# Substitutions in a minibinder against UPF0122 protein ASU35_10180

The target is UPF0122 protein ASU35_10180, from Eubacteriales.

Target sequence: MKEIEDVYELSLLYDFYGALLKEQKREVFEDYILNDLSLGEIARERGISRQGIHDSIKRCSRELFDYEERLGLVQKFNCIKEKVGEIHQAASKLEEAGTVPELKKIVELSDEILEEL

Starting binder sequence: MSERRWLYYQSLVAARIIELLAEKDPEAAREAKEEMRRLARELAEAIEEGDEEEVRRLQERFVERRLELLRIVDA

Predicted complex (target, then binder):
């Protein structure tokens, strides 16, 4: 349980690199990330100890981070998300000041980009 | 994850691997880029047609080829 990263962060890593994991490792990890199963639920379904499930998830997490260290796509994705968020914030402040309709469009477009990321 | 979002993310991974390959072997990277583009187009067409068996087959080829390229990058 210690040092298992946030499920949100692991989900993004899985979107990029999950296909690179071996099939048997993916199944346990998918139960945890995609199906929102607790370690106990996964252990019961698969007939493996809770510690074994925890170790499997940690191993998969380490592999995903190893791919990220080499490929850097999550970092790039998050950097773009941060910049679009800054644009959204700046435009929102100007919109509150009763400014031009073009700012509303910028706010809407940045929202759409953030949702797609 | 939808099949189209899968293809999008996996294409980004492939492009990054090919970028790294280009530092070592620009000719191999150029060939890999064209190959992966063809696979992506075939996969996009299979997704659009709803051919589930062909989608699965092409997804497996896509992943396998990227792993081969990544091993070359790591060599």
């Amino acid at each position: 349980m210690k040092e298992i990263e946030d499920v949100y962060e692991l989900s993004l890593l899985y979107d990029f690199y999950g296909a690179l994991l071996k099939e048997q490792k993916r199944e346990v990890f998918e139960d945890y990330i995609l199906n929102d199963l607790s370690l106990g639920e996964i252990a019961r379904e698969r007939g493996i100890s809770r510690q074994g499930i925890h170790d499997s998830i940690k191993r998969c997490s380490r592999e995903l981070f190893d791919y990220e260290e080499r490929l850097g796509l999550v970092q790039k994705f998050n950097c773009i998300k941060e910049k679009v968020g800054e644009i959204h914030q700046a435009a929102s402040k100007l919109e509150e000041a009763g400014t031009v309709p073009e700012l509303k469009k910028i706010v809407e477009l940045s929202d759409e980009i953030l949702e797609e990321l | 994850m939808s099949e189209r979002r899968w293809l999008y993310y996996q294409s980004l991974v492939a492009a990054r691997i090919i970028e790294l390959l280009a530092e070592k072997d620009p000719e191999a990277a150029r060939e890999a880029k064209e190959e992966m583009r063809r696979l992506a187009r075939e996969l996009a067409e299979a997704i659009e047609e709803g051919d589930e068996e062909e989608v699965r087959r092409l997804q497996e080829r896509f992943v396998e080829r990227r792993l081969e390229l990544l091993r070359i990058v790591d060599a």

Every structure and every effect on binding described here is computed rather than measured.

## 1. R37K and V55I

Binder residues R37, in helix 2, and V55, in helix 3, have no lasting contact with the target. How would you characterise the impact of R37K and V55I on the bound state?

Result: The predicted bound state is essentially unaltered, and the starting design remains the parent sequence. Neither new residue engages the target, which probably explains why these conservative substitutions matter so little.

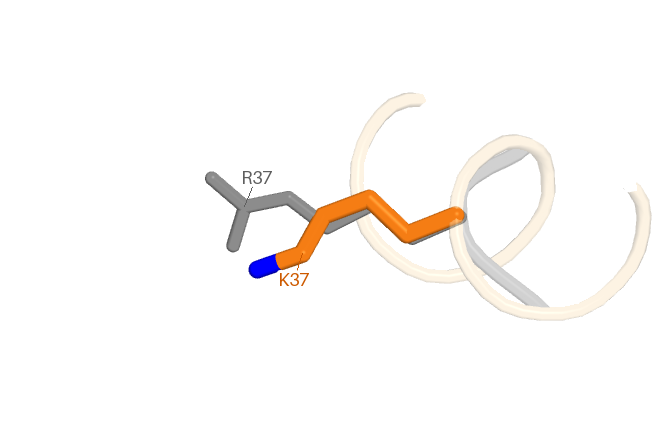
R37K, with the old side chain gray and the new one orange; target residues, blue in close-ups, are too distant to appear here. In every panel, a dashed line is a polar contact in that particular model; the text counts only contacts that most of the models share.

## 2. Y9F and V13I

In binder helix 1, Y9 rests against target D15, F16 and F77, and V13 against target F16, Y17 and L73. How is binding affected by Y9F with V13I?

Result: Very negatively, according to the prediction. The candidate cannot be placed reliably on the target, so its contacts are unknown. The larger isoleucine may crowd a snug hydrophobic site, but its effect cannot be separated from the loss of the tyrosine hydroxyl.

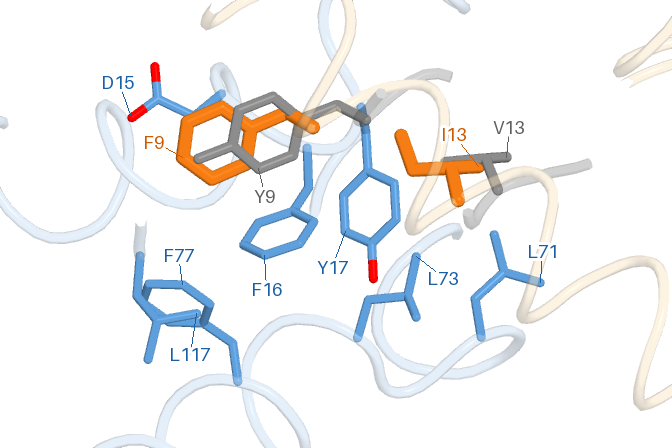
Y9F and V13I, with target residues including D15, F16, Y17, L73 and F77.

## 3. M1H and D74N

The binder's M1, in the opening loop, lies against target D15, while its D74, in helix 3, forms a salt bridge with target R70. What happens to binding if we go with M1H and D74N?

Result: Predicted binding gets weaker. H1 finds no stable partner, and N74 only grazes target R70. A neutral amide cannot replace the charge in a salt bridge, though losing the methionine contact may also contribute.

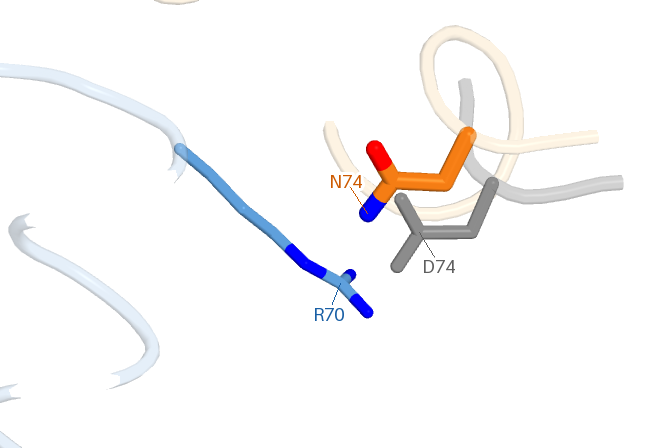
D74N beside target R70.

## 4. I72E

I72, in binder helix 3, makes no sustained contact with the target. Would I72E make the binder better?

Result: Probably not; predicted binding looks unchanged. E72 also stays off the target, so its charge presumably has little influence. Binder L12 loses contact with target F16 at no evident cost.

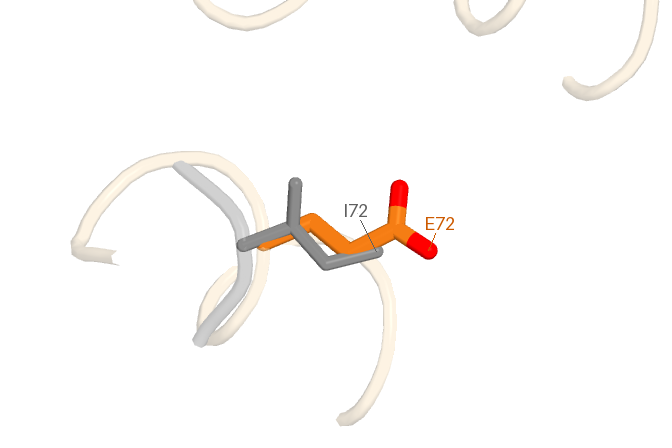
I72E, with no target residue near enough to show.

## 5. Y9T and L67F

Binder Y9 touches target D15, F16 and F77, and L67, in binder helix 3, meets target L20. Does Y9T with L67F reduce binding to the target?

Result: No, modelled binding holds, and the parent sequence is retained. T9 keeps only target F16, F67 still meets target L20, and binder L12 leaves target F16. The aromatic ring at position 9 seems dispensable, unless the new phenylalanine offsets its loss.

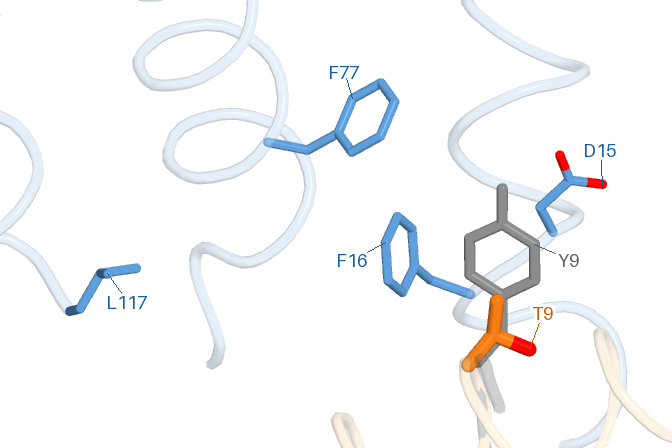
Y9T with target D15, F16, F77 and L117.

## 6. R16V and I17V

In binder helix 1, R16 hydrogen-bonds to the backbone of target L71 and lies along target L71 and L73. Its neighbour I17 just brushes target L71. What is the impact of R16V and I17V on the bound state?

Result: The bound state is predicted to be greatly destabilised, and no dependable binding arrangement emerges. Valine lacks arginine's reach and hydrogen-bonding group, and is less favourable in a helix. That makes R16V a plausible cause, although I17V may share responsibility.

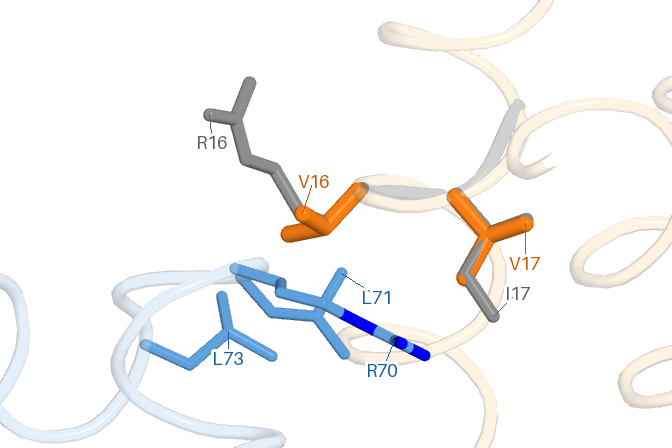
R16V and I17V laid onto the parent's pose, with target R70, L71 and L73.

## 7. R5K and Y9T

R5, in binder helix 1, hydrogen-bonds to the backbone of target E116, and binder Y9 sits against target D15, F16 and F77. How is binding affected by R5K with Y9T?

Result: It isn't, really, in the prediction. K5 has no persistent partner, T9 touches only target F16, and binder L12 again parts from that residue. Neither the arginine's hydrogen bond nor the tyrosine's broad contact appears essential.

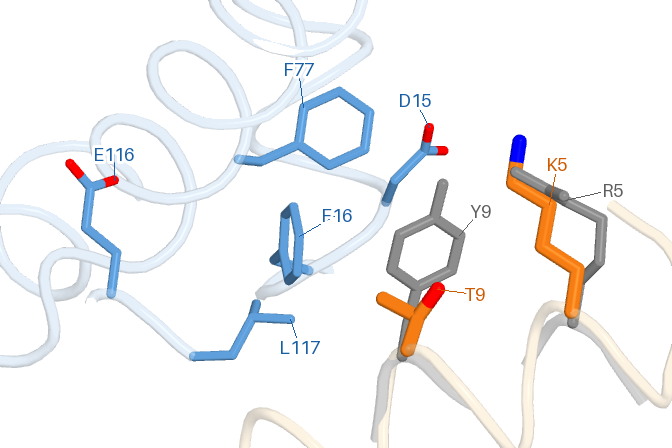
R5K and Y9T with target D15, F16, F77, E116 and L117.

## 8. Y9R and L20E

Binder Y9 contacts target D15, F16 and F77. Farther along helix 1, binder L20 only skims target R70 and L71. What happens to binding if we go with Y9R and L20E?

Result: Predicted binding improves greatly, and this candidate becomes the parent sequence. R9 still lies against target D15 and F16, adding a salt bridge to D15 and a hydrogen bond to the backbone of target L117. E20 settles against target R70 and forms a salt bridge with it.

Elsewhere, binder R5 and R16 gain hydrogen bonds to the backbones of target E115 and R70 respectively, and binder L12 moves from target F16 to L73. Complementary charges on either side of the hydrophobic patch probably explain the gain, but neither substitution can be credited alone.

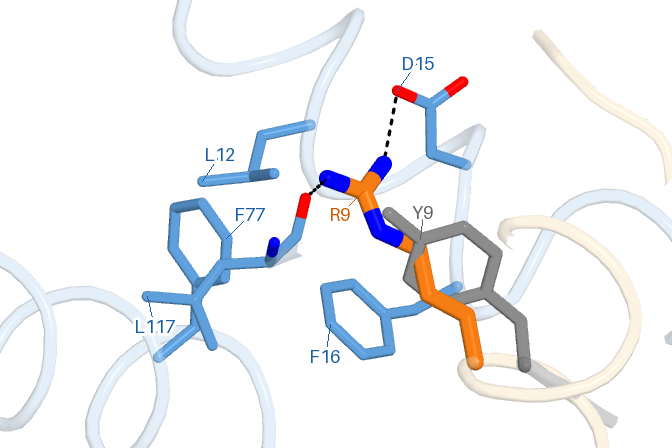
Y9R with target L12, D15, F16, F77 and L117.

## 9. R37K

In the new parent sequence, R37 of binder helix 2 still lacks a regular target partner. Would R37K make the binder better?

Result: Probably not; computed binding looks about the same. Lysine keeps the positive charge and likewise stays out of the interface, so the target probably sees little difference.

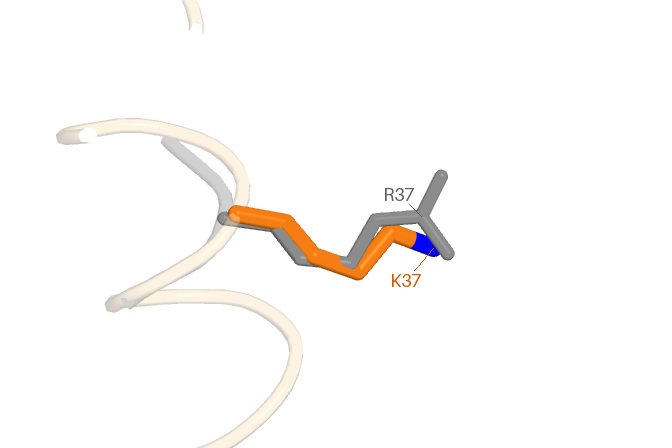
R37K, with no target residue within drawing range.

## 10. R16V and L67F

Binder R16 hydrogen-bonds to the backbone of target R70 and L71 and leans on target L71 and L73. Binder L67 touches target L20. Does R16V with L67F reduce binding?

Result: Yes, it sharply reduces predicted binding. The binder shifts, putting V16 against target F16, L73 and F77, and F67 against target Y14, G18 and A19. Binder R9 trades target F16 and L117 for target S11 and L12, and binder M1 leaves target D15.

Both candidates containing R16V fare badly, whereas L67F is tolerated alongside Y9T. This suggests, without isolating it, that the arginine helps hold the binder in position.

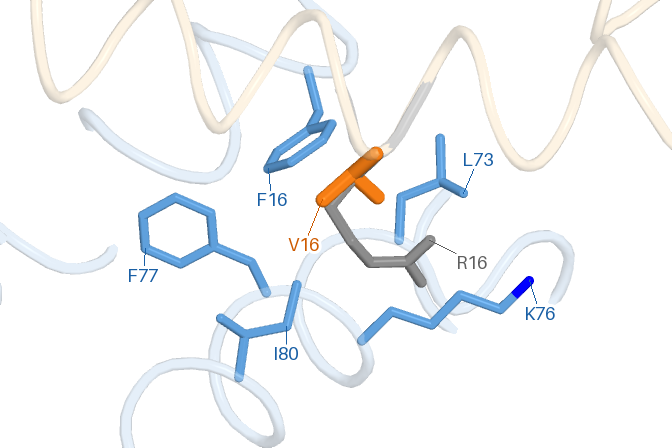
R16V, with the old binder laid onto the new pose, near target F16, L73, K76, F77 and I80.

## 11. Q10R

Q10, in binder helix 1, hydrogen-bonds to the backbone of target D15. How would you characterise the impact of Q10R on the bound state?

Result: The modelled bound state is strongly destabilised, with no trustworthy placement from which to read contacts. Glutamine's amide probably fits closely against the target backbone, where a longer, charged side chain is hard to accommodate even with an acidic residue nearby.

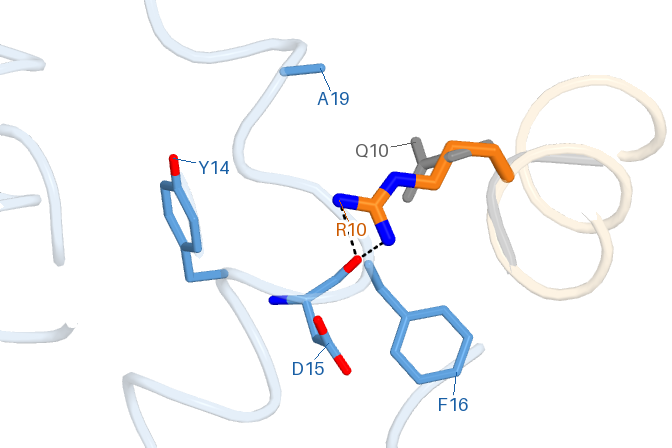
Q10R with target Y14, D15, F16 and A19.

## 12. L70M

L70, in binder helix 3, rests against target Y67. How is binding affected by L70M?

Result: Negatively, in the prediction. M70 keeps target Y67 and also reaches target R70, so the contacts do not explain the decline. Perhaps flexible methionine costs more to hold still than branched leucine.

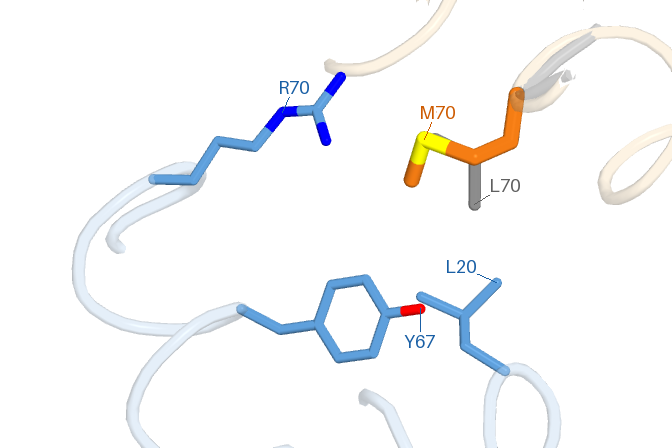
L70M with target L20, Y67 and R70.

## 13. R66I

R66, in binder helix 3, makes only glancing contact with target A19 and L20. What happens to binding with R66I?

Result: It is predicted to improve, and R66I joins the parent sequence. I66 nestles against target L20, while binder I17 gains contact with target L71 and binder V13 loses target F16. A compact hydrophobic side chain probably suits this nonpolar spot better than a long, charged one.

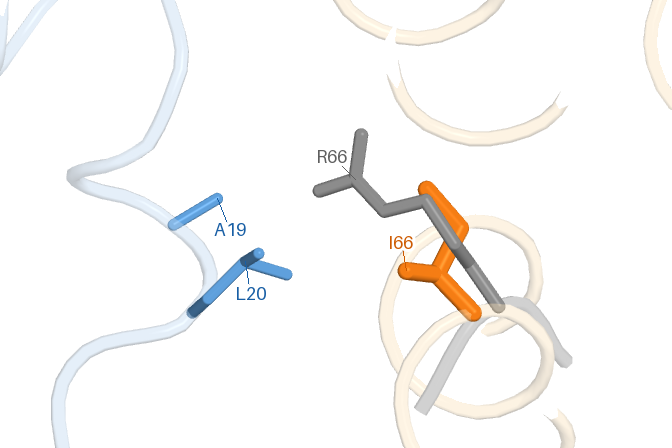
R66I beside target A19 and L20.

## 14. L70E

Binder L70 still sits against target Y67. Would L70E make the binder better?

Result: Probably not; predicted binding looks worse. E70 keeps target Y67 and forms a salt bridge with target R70. However, that arginine loses its salt bridge with binder D74, its backbone hydrogen bond with binder R16 and its packing with binder E20. The added acid seems to compete for a partner that is already well served.

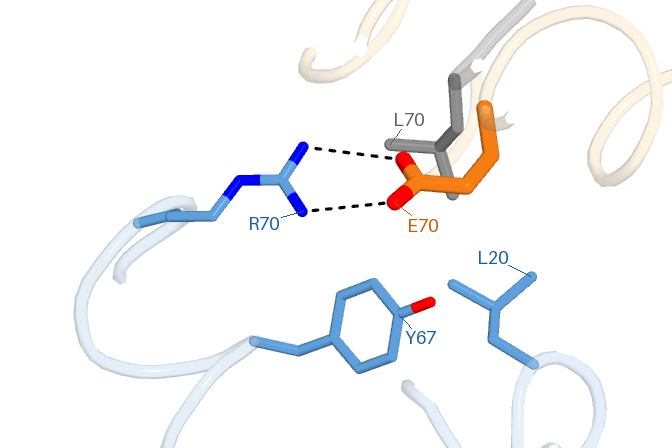
L70E with target L20, Y67 and R70.

## 15. D74E

Binder D74 pairs its charge with target R70. Does D74E reduce binding to the target?

Result: Yes, it is expected to. E74 preserves the salt bridge and adds packing against target R70, so the contacts offer no clear explanation. The extra methylene may give a less favourable geometry or more flexibility.

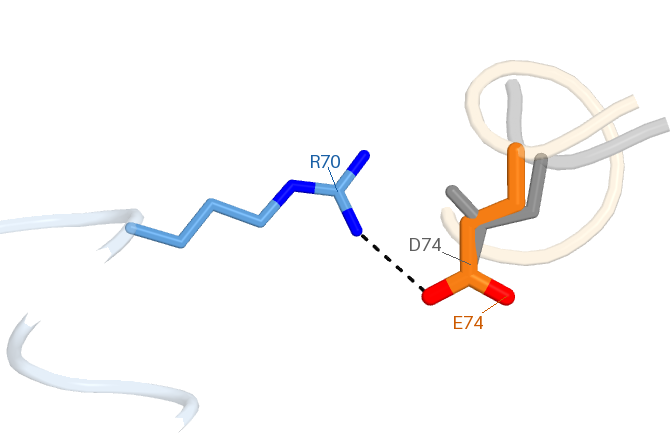
D74E beside target R70.

## 16. E20R and D74N

Binder E20 and D74 both form salt bridges with target R70, and E20 also lies against it. What is the impact of E20R and D74N on the bound state?

Result: The computed bound state is destabilised. R20 hydrogen-bonds to the backbone of target R70, while N74 scarcely reaches that residue. Binder R16 loses its own bond to that backbone and sits near the like-charged target K76. Binder V13 regains target F16, and binder L12 leaves target L73. Losing the salt bridges is the likely cause, though each substitution's share is unknown.

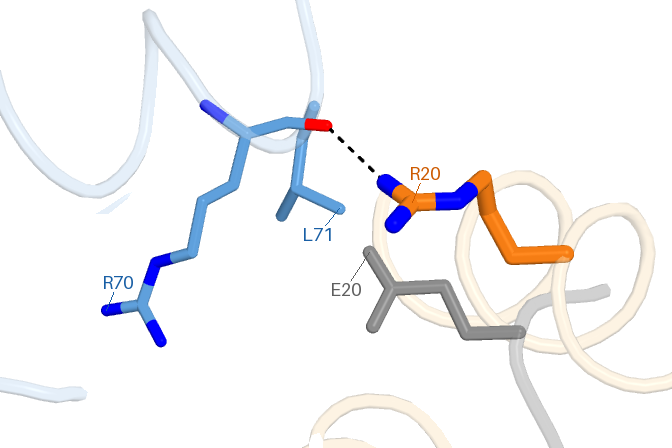
E20R with target R70 and L71.

## 17. M1Y and E20K

Binder M1 touches target D15, and binder E20 lies against target R70 in a salt bridge. How is binding affected by M1Y with E20K?

Result: Negatively, as modelled. Y1 has no lasting contact, and K20 rests on target L71 with no salt bridge. Binder Q10 and R16 lose their hydrogen bonds to target D15 and R70 respectively, and binder L12 leaves target L73. New contacts from binder W6 to target A19 and binder V13 to target F16 apparently fail to compensate. Charge reversal near target R70 is a plausible cause, but M1Y may contribute.

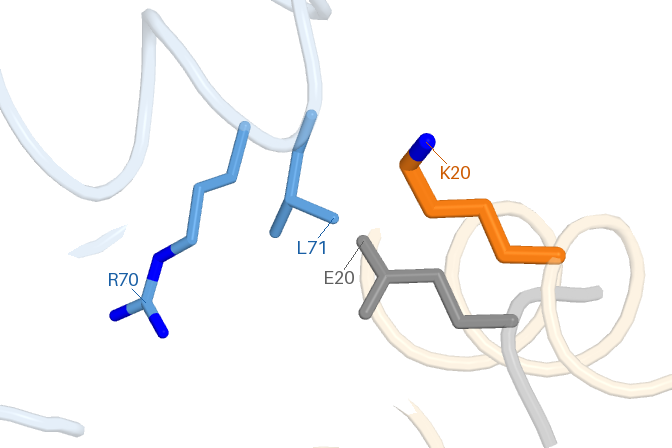
E20K with target R70 and L71.

## What this target wants from a binder

The best design is candidate 13, which carries Y9R, L20E and R66I and is predicted to bind far better than the start.

Final binder sequence: MSERRWLYRQSLVAARIIEELAEKDPEAAREAKEEMRRLARELAEAIEEGDEEEVRRLQERFVERILELLRIVDA

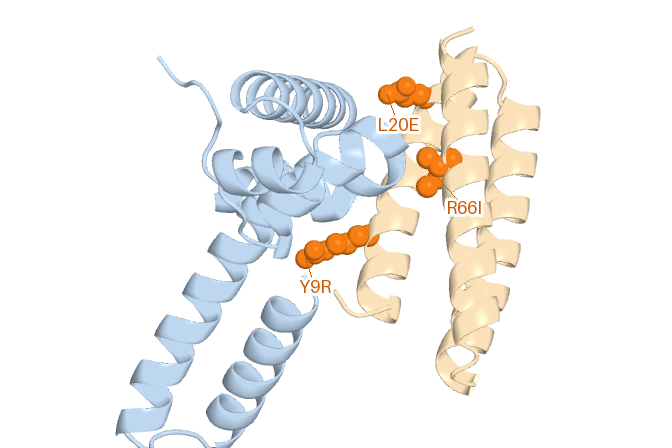
The whole final complex, with the target pale blue, the binder pale orange and side chains that differ from the start as orange spheres.

The predictions favor a hydrophobic centre flanked by complementary charges. In binder helix 1, L12, V13 and I17 cover target Y17, L71 and L73. In helix 3, V63, I66, L67 and L70 cover target A19, L20 and Y67. Isoleucine is preferred to arginine at binder position 66, and leucine to methionine or glutamate at 70.

Around this centre, the predictions favor binder R9 facing target D15 together with binder E20 facing target R70, plus aspartate at binder position 74. Binder Q10 and R16 hydrogen-bond to the target backbone and appear worth preserving, with the more direct evidence for Q10. The substitutions tried at binder positions 5, 37, 55 and 72 seem to matter little.

The predictions argue against arginine at binder position 10, valine at 16, and Y9F combined with V13I. Near target R70, they disfavor candidates that neutralise or reverse the binder's negative charges, lengthen its D74, or add a competing acid at its position 70.